Client: The target is an Imm6 family immunity protein from Bacillus haynesii: MDNIFLDNLKDEVKVGFVLTVAERVFSVISKDDERYPEGREALNKSWLWVESYAVTGDDLYELIDDNADFTGISEFAEEEEDLNIARLWSLLVDAVAYTSWEAYKKRKSKIFTTSVRGY

The starting binder is an antibody Fv: VH: QVQLVQSGGGVVQPRRSLRLSCAASGFNILIYDMHWVRQAPGKGLEWVAVIQGFEGNKYYADSVKGRFTVSRDNSKNTLYLQMNSLRAEDTSVYYCARAQLRGPETGVPPTLLKTWGQGTLVTVSS VL: QPVLTQPPSASGSPGQRVTISCSGSSSNIGSNNVNWYQQLPGTAPKLLIYSNNKRPSGVPDRFSGSKSGTSASLAISGLQSEDEAVYYCAAGDSSFPYSVVFGGGTKLTVL

Here is the predicted structure of the unmutated complex.
């Protein structure tokens, strides 16, 4: 992927592209896997941000790595013994983390613009 | 499976330079804060530097500011420490470490170093 | 750079309980979570305790941590010969929030 091309797109479009790739990766994970619901929720909330901004970066971060408790989808990648499956979980973590960071940047930009314009 | 594999150490004369490498696997180095910590022979752990996930802001201990540069190559998933103007007191085992993922809204960097590399010895002697 | 204060050594016999203290200031231990690392001879440090008193997966429950004010403590019950290592406390510092402040390390000897 040409980074220059991606740099010229809106943040939401870049995230949508990343999430489309993540959906392909996640489709390899069995729906019978006990971890599947958590991965599915992480992707669904990431798409919710793309569609309507209805989640925050912190909401998404907590799905990856619940700060104090070592829970979240990052632990699935770290604990998985099959390296191919671990890589799939790691790519999912990357996609959700990117969305979380873009959500944070979007919120910070909106707050700064409001403050600068004077209310 | 998260691993950090280090290389690039050795014996070097004072005022010379050396670059350490820390290759990551099992995670994307772009998204985590990555640290360097060193340990002089027979001594305790000393924090050296960090490069923040995503933004790439860099911070250094006072003892190495202006001489050391932390960097990363995302295409190789590798962290680097460029050490210039080396001194005898820089003799240490250097560890790279991955911090816990930083929450984007808090702004407070996590200080929990969950995963460590195996260490690389740098000896500065004439 | 501030340093957390630990006793340089500690010892105990197999089966006994040992505690290792860690003293800091209001800007580090007083305002931040404390983590503990175990360093076995010839190896890299390994996370032992995080968020003052929590154990990662794989760390036995005979290791426990606590924090009060500007001090923290690591307790090891049921001491075993493989516990012989150097133990480091660590915390962030609100005056320099990008860094990690380590204790000087405590060498535990199992008699």
């Amino acid at each position: 992927m040409d980074n220059i091309f991606l740099d010229n797109l809106k943040d939401e479009v870049k995230v949508g592209f990343v999430l489309t790739v993540a959906e392909r990766v996640f489709s390899v994970i069995s729906k019978d896997d006990e971890r599947y619901p958590e991965g599915r929720e992480a992707l669904n909330k990431s798409w919710l941000w793309v569609e309507s901004y209805a989640v925050t970066g912190d909401d998404l971060y907590e799905l990856i790595d619940d700060n104090a408790d070592f829970t979240g989808i990052s632990e699935f990648a770290e604990e998985e013994e099959d390296l191919n499956i671990a890589r799939l979980w790691s790519l999912l973590v990357d996609a959700v983390a990117y969305t979380s960071w873009e959500a944070y940047k979007k919120r910070k930009s909106k707050i700064f613009t409001t403050s600068v314009r004077g209310y | 499976q998260v691993q950090l594999v280090q290389s690039g150490g050795g014996v070097v004369q004072p005022r010379r330079s050396l670059r350490l490498s820390c290759a990551a696997s099992g995670f994307n180095i772009l998204i985590y804060d990555m640290h360097w910590v060193r340990q002089a022979p027979g001594k305790g752990l000393e924090w050296v530097a960090v490069i923040q996930g995503f933004e790439g802001n860099k911070y250094y201990a006072d003892s190495v500011k202006g001489r050391f540069t932390v960097s990363r190559d995302n295409s190789k998933n590798t962290l680097y420490l460029q050490m210039n103007s080396l001194r005898a007191e820089d003799t240490s085992v250097y560890y790279c470490a991955r911090a816990q993922l930083r929450g984007p809204e808090t702004g407070v960097p996590p200080t929990l170093l969950k995963t460590w590399g195996q260490g690389t010895l740098v000896t500065v002697s004439s | 750079q501030p340093v957390l204060t630990q006793p340089p050594s500690a010892s105990g016999s197999p089966g006994q309980r040992v505690t290792i203290s860690c003293s800091g200031s209001s800007s580090n231990i007083g305002s931040n979570n404390v983590n503990w690392y175990q360093q076995l001879p010839g190896t890299a440090p390994k996370l032992l305790i995080y968020s003052n008193n929590k154990r990662p997966s794989g760390v036995p429950d005979r290791f426990s941590g606590s924090k009060s004010g500007t001090s923290a403590s690591l307790a090891i019950s049921g001491l075993q010969s493989e516990d012989e290592a150097v133990y480091y406390c660590a915390a962030g510092d609100s005056s320099f929030p990008y860094s990690v402040v380590f204790g000087g390390g405590t060498k535990l000897t199992v008699l």

What is the site like?

Consultant: It is mostly helical, with acidic residues such as Asp58, Glu62 and Asp94, aromatics such as Tyr61, Tyr98 and Trp101, and a loop from Asp65 to Phe70. All structures and binding outcomes here are computational predictions, not measured results. Binder residues carry HC or LC for heavy or light chain, and unprefixed residues are the target's. Numbering is sequential along each chain.

Client: The first trial changes LC Tyr98 to Gly. What does the tyrosine touch?

Consultant: That is unknown, since the starting design has no reliable placement. The mutant ranks better and becomes the template, the design that further mutations build on. The glycine makes no lasting target contact, so removing bulk from CDR-L3 may help indirectly.

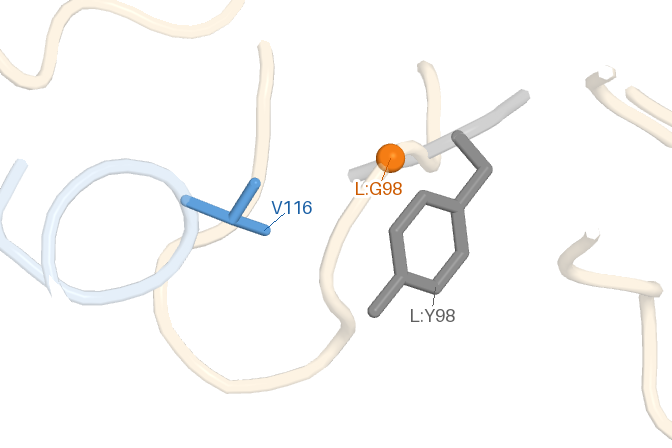
LC Tyr98 to Gly with target Val116, showing the old side chain in gray, the new in orange and the target in blue. In every panel, a dashed line is a polar contact in that particular model; the description keeps to bonds found in a majority of the models.

Client: What about HC Gly103 to Val? The glycine, in CDR-H3, grazes Tyr61.

Consultant: It ranks far worse, and the binding pose becomes uncertain. Valine branches close to the backbone, which may not suit this loop's shape.

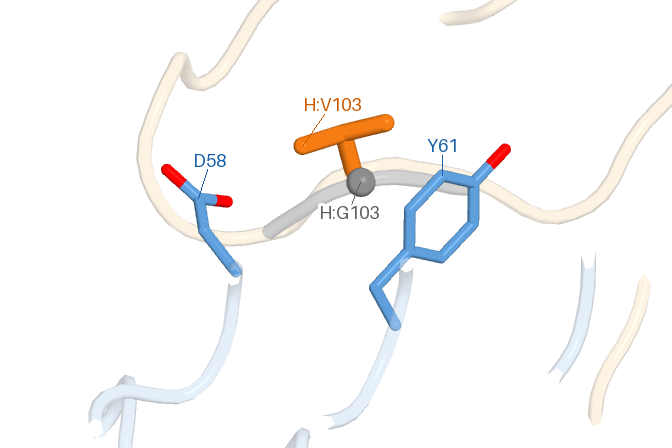
HC Gly103 to Val, with target Asp58 and Tyr61.

Client: And LC Tyr50 to Trp? This framework tyrosine lies against Ala68 and Phe70 and hydrogen-bonds to the Ala68 backbone.

Consultant: That is predicted to bind worse. No dependable pose emerges; perhaps the larger ring fits poorly against the target loop.

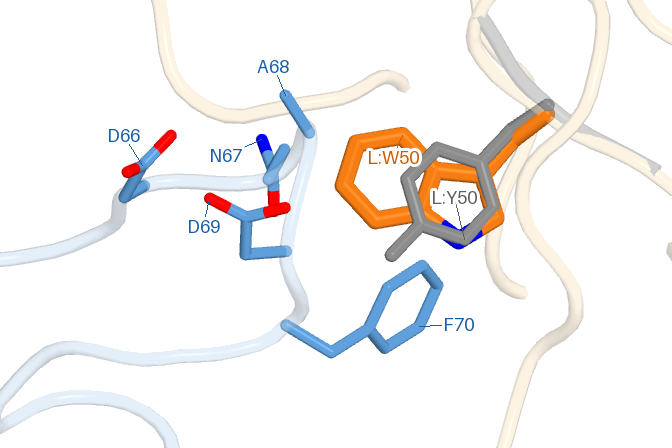
LC Tyr50 to Trp, overlaid on the template's pose beside target Asp66 through Phe70.

Client: How does LC Ser94 to Thr fare? The serine, in CDR-L3, has no regular target contact.

Consultant: It is predicted to be harmless, ranking about the same, and is not kept. Threonine finds no steady partner either.

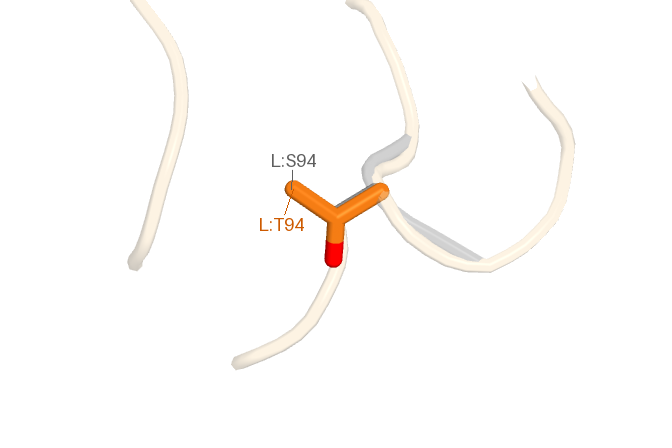
LC Ser94 to Thr, with the old binder overlaid on the new pose and no target residue nearby.

Client: LC Asn32, in CDR-L1, also lacks a steady contact. What if it becomes Phe?

Consultant: The calculation disfavors it. The ring gains no lasting contact, although elsewhere HC Gln100 hydrogen-bonds to Asn67, HC Leu112 meets Phe70 and LC Lys54 meets Ala68. These contacts do not explain the decline.

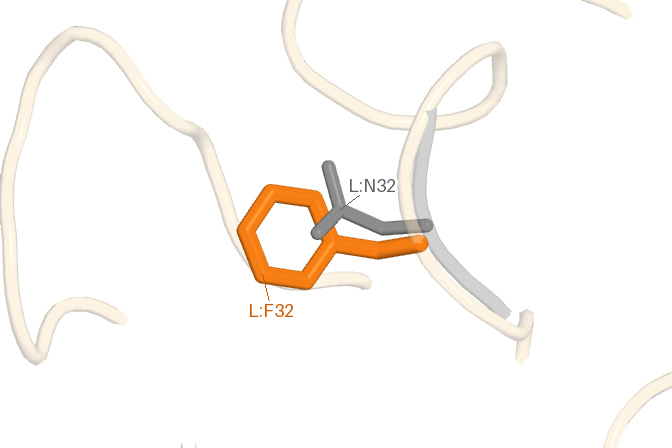
LC Asn32 to Phe, with the old binder overlaid on the new pose and no target residue in range.

Client: One trial combines HC Phe54 to Lys, HC Glu55 to Phe, HC Leu101 to Phe and LC Gly98 to Arg. What do the originals do?

Consultant: In CDR-H2, HC Phe54 rests on Ala97, Tyr98 and Trp101, and HC Glu55 on Trp101. HC Leu101 contacts Tyr61, Ile64 and Asp65, its backbone hydrogen-bonding to Tyr61. LC Gly98 has no steady partner. The combination ranks far worse and cannot be placed reliably. Disturbed hydrophobic packing is plausible, but no single mutation can be blamed.

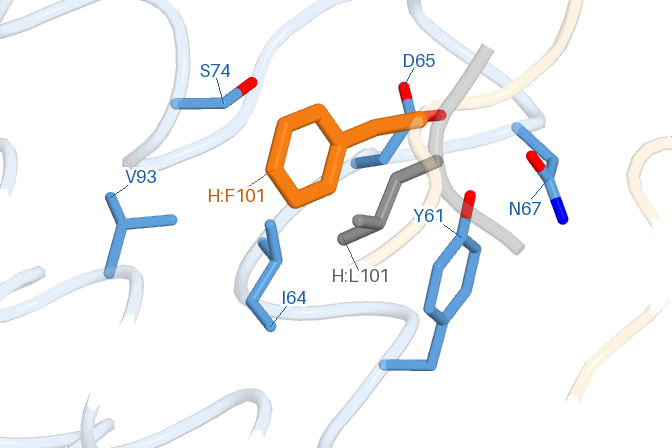
HC Leu101 to Phe, with target Tyr61, Ile64 and Asp65.

Client: What about HC Phe54 to Val with LC Tyr50 to Lys? Those rings meet the Trp101 patch and the Phe70 loop, respectively.

Consultant: Predicted affinity decreases sharply, leaving no clear pose. Losing either aromatic contact, or both, could be responsible.

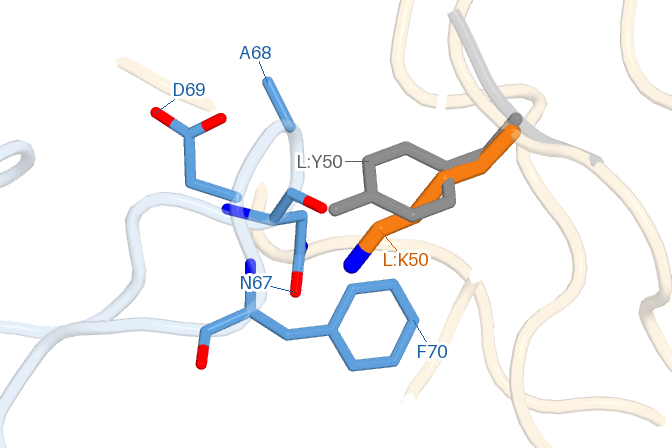
LC Tyr50 to Lys, overlaid on the template's pose beside target Asn67 through Phe70.

Client: And HC Gly103 to Arg, where the glycine just brushes Tyr61?

Consultant: This ranks better and becomes the template. Arginine lies along Tyr61 and forms salt bridges with Asp58 and Glu62. HC Pro104 also gains contact with Gly57 and Trp101, and HC Leu112 with Phe70. Unlike valine, arginine is slender near the backbone and carries a positive charge out to the acids, which probably explains the difference.

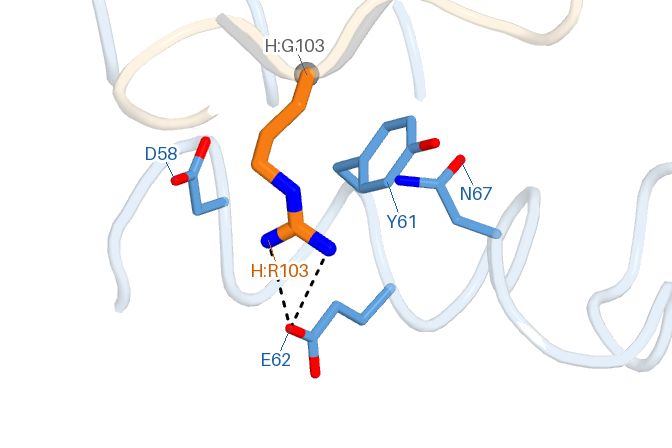
HC Gly103 to Arg, with target Asp58, Tyr61 and Glu62.

Client: Next come HC Phe27 to Ser, HC Tyr32 to Asn, HC Phe54 to Leu and HC Thr106 to His. Where do these sit?

Consultant: In CDR-H1, HC Phe27 grazes Ser90, and HC Tyr32 lightly touches Ser74, Glu78 and Val93. HC Phe54 covers Ala97, Tyr98 and Trp101, while HC Thr106 hydrogen-bonds to Asp58. The set is strongly disfavored by the calculation, and its pose is unresolved. Removing aromatic rings may cost packing, though the effects cannot be separated.

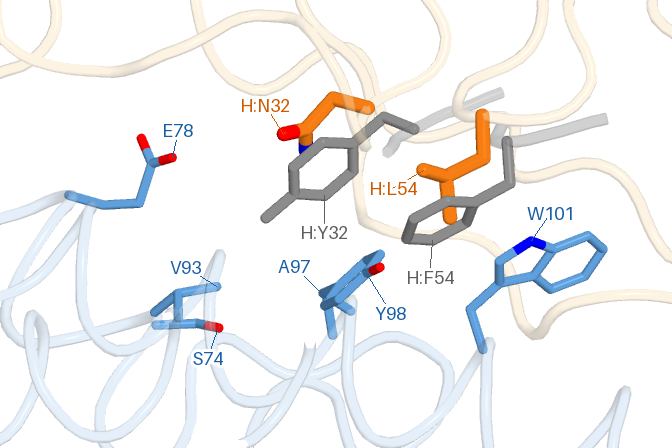
HC Phe54 to Leu and HC Tyr32 to Asn, with target Ser74, Glu78, Val93, Ala97, Tyr98 and Trp101.

Client: What of LC Tyr50 to His? The tyrosine now contacts Ala68, Asp69 and Phe70, hydrogen-bonding to the Asp69 backbone.

Consultant: Predicted affinity is essentially unchanged, so the template stays. Histidine still meets Ala68 and Phe70 without that hydrogen bond, suggesting that a modest ring is enough.

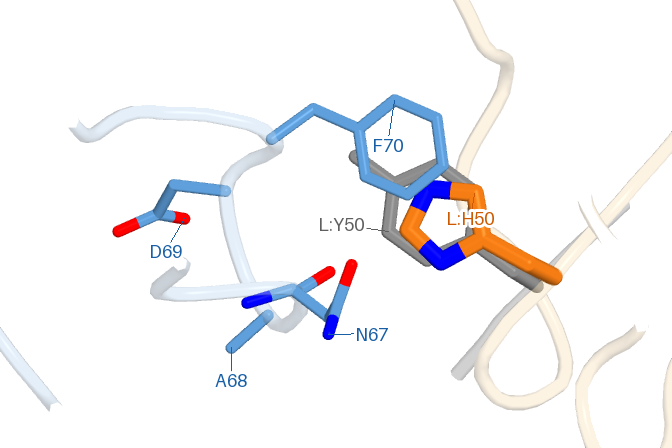
LC Tyr50 to His, with target Asn67 through Phe70.

Client: Suppose LC Tyr50 to His comes with HC Leu30 to Met, HC Gln100 to Lys and HC Pro104 to Phe?

Consultant: Beforehand, LC Tyr50 holds that same loop, and HC Leu30 has no regular contact. HC Gln100 hydrogen-bonds to Asp65 and touches Asn67, while HC Pro104 meets Gly57, Tyr61, Trp101 and Tyr104. The combination is predicted to bind better and is carried forward whole.

HC Phe104 sits against Ser100, Trp101 and Tyr104. HC Lys100 touches Asp65 and hydrogen-bonds to Asn67 and the loop backbone. HC Met30 stays unengaged, and LC His50 keeps Phe70. Elsewhere, HC Ile31 reaches Asp94, and HC Glu105 trades hydrogen bonds to Gly57 and Asp58 for contact with Arg107, easing a close approach to Asp58's like charge. Aromatic packing and better charge matching may both contribute, but the credit belongs to the group.

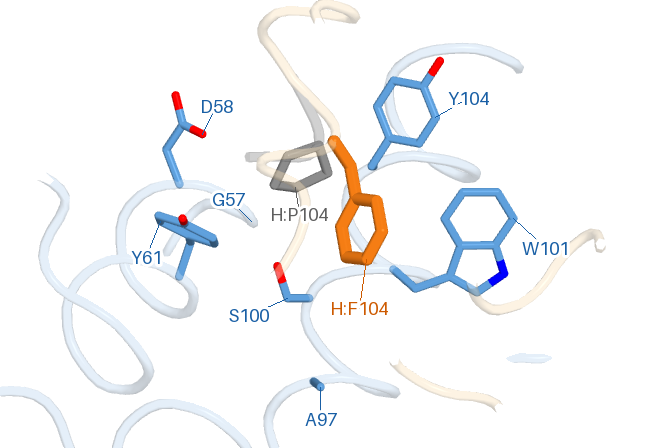
HC Pro104 to Phe, with target Tyr61, Ser100, Trp101 and Tyr104.

Client: What does HC Phe54 to Val do alone? The ring still rests on Ala97, Tyr98 and Trp101.

Consultant: It is predicted to be very harmful, and no trustworthy pose remains. This isolates the position: valine is hydrophobic too, but presumably too small to cover that aromatic patch.

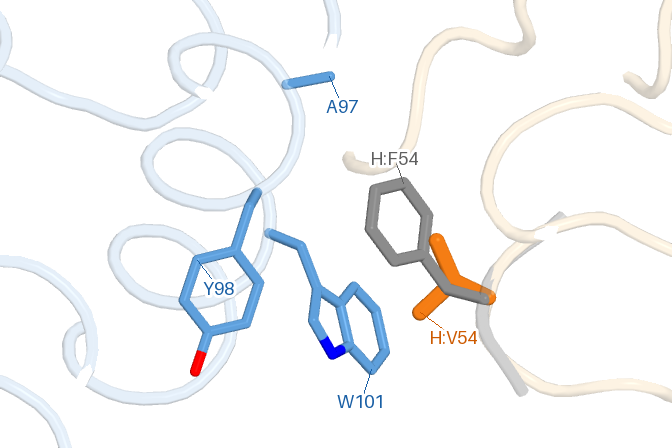
HC Phe54 to Val, with target Ala97, Tyr98 and Trp101.

Client: How about HC Gly26 to Leu with HC Tyr32 to Trp? The glycine skims Ala77 and Ser90, the tyrosine Ser74 and Val93.

Consultant: The pair is favored by the calculation and joins the template. HC Leu26 nestles against Leu83 and Arg87, its backbone hydrogen-bonding to Ser90. HC Trp32 covers Val93 and hydrogen-bonds to Asp94. HC Asn28 swaps packing for a backbone hydrogen bond to Asp94, LC Ser57 gains a hydrogen bond to Glu79, and HC Leu101 takes over Ala97 from HC Phe54. Larger side chains seem to fill out a loose contact, though neither mutation is tested alone.

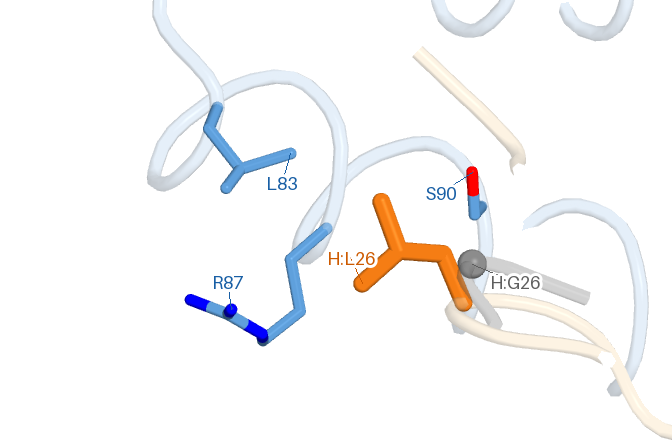
HC Gly26 to Leu, with the old binder overlaid on the new pose beside target Leu83, Arg87 and Ser90.

Client: Another trial has HC Ile31 to Asp, HC Phe54 to Leu, HC Leu101 to Asn and LC Ser57 to Gln. Which contacts are involved?

Consultant: HC Ile31 touches Asp94, HC Phe54 meets Tyr98 and Trp101, HC Leu101 lies among Tyr61, Ile64 and Ala97, and LC Ser57 hydrogen-bonds to Glu79. The variant ranks far worse, with no settled placement. Possible causes include an acid beside Asp94, a polar group in a hydrophobic patch and the missing ring.

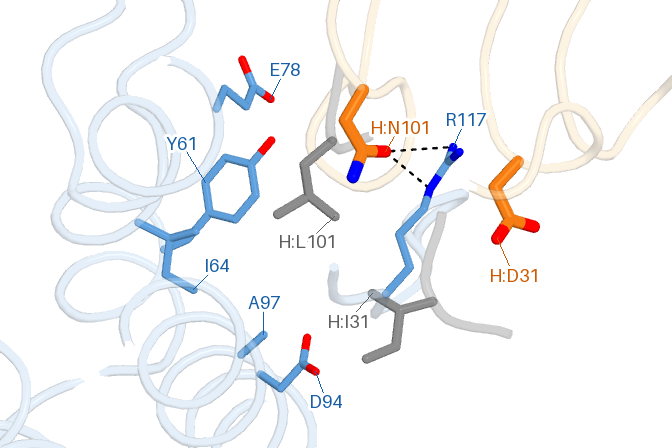
HC Leu101 to Asn and HC Ile31 to Asp, with target Tyr61, Ile64, Asp94 and Ala97.

Client: And HC Ile31 to Pro, where the isoleucine leans on Asp94?

Consultant: Predicted affinity decreases. Proline only brushes Asp94 and Ala97, and HC Trp32 loses its hydrogen bond to Asp94, although HC Asn28 gains packing and a hydrogen bond there. Proline's rigid backbone may shift CDR-H1.

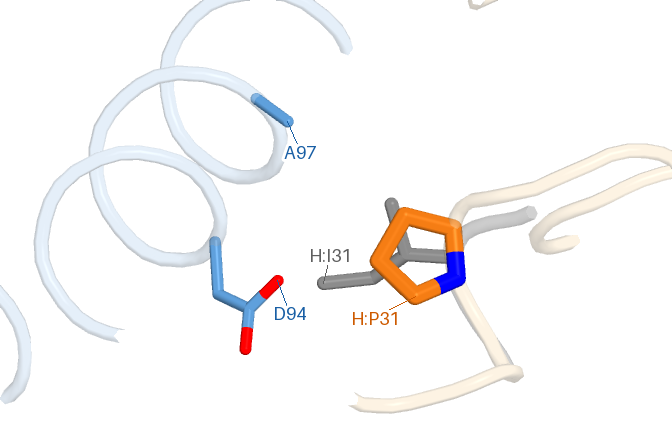
HC Ile31 to Pro, with target Asp94 and Ala97.

Client: Which design is best overall?

Consultant: The template with HC Leu26, HC Met30, HC Trp32, HC Lys100, HC Arg103, HC Phe104, LC His50 and LC Gly98 ranks far better than the start and has a confidently modelled interface. Its sequence is: VH: QVQLVQSGGGVVQPRRSLRLSCAASLFNIMIWDMHWVRQAPGKGLEWVAVIQGFEGNKYYADSVKGRFTVSRDNSKNTLYLQMNSLRAEDTSVYYCARAKLRRFETGVPPTLLKTWGQGTLVTVSS VL: QPVLTQPPSASGSPGQRVTISCSGSSSNIGSNNVNWYQQLPGTAPKLLIHSNNKRPSGVPDRFSGSKSGTSASLAISGLQSEDEAVYYCAAGDSSFPGSVVFGGGTKLTVL

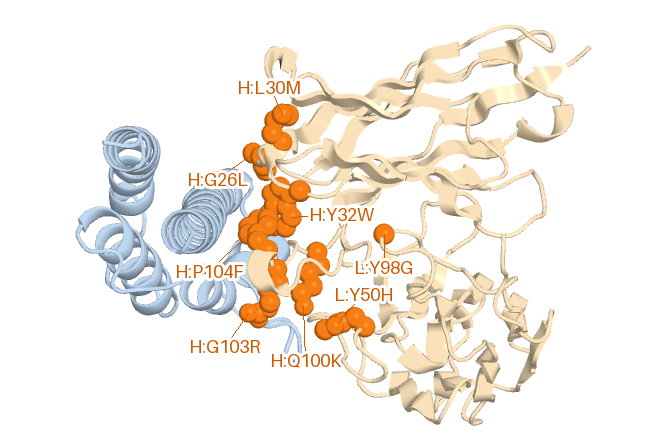
The final complex, with the target pale blue, the binder pale orange and side chains that differ from the start as orange spheres.

Client: What does this target want from a binder?

Consultant: The predictions favor a mainly heavy-chain interface built on hydrophobic packing. That means aromatic rings at HC 54 and HC 104 around Trp101, leucine at HC 101 against Tyr61 and Ile64, and leucine at HC 26 with tryptophan at HC 32 along the stretch from Leu83 to Asp94.

They also favor complementary charges: HC Arg103 facing Asp58 and Glu62, HC Lys100 and HC Lys114 by Asp65, HC Arg98 and HC Lys114 at Glu78, and HC Glu105 at Arg107. The light chain adds tyrosine or histidine at LC 50 against Phe70, and LC Ser57 at Glu79. Single mutations support HC Phe54, HC Arg103, LC Gly98 and a modest ring at LC 50; the rest depends on grouped mutations or modelled contacts.

The predictions argue against valine at HC 103, proline at HC 31, tryptophan at LC 50 and phenylalanine at LC 32. Most consistently, they disfavor losing the ring at HC 54: every variant without it ranks far worse.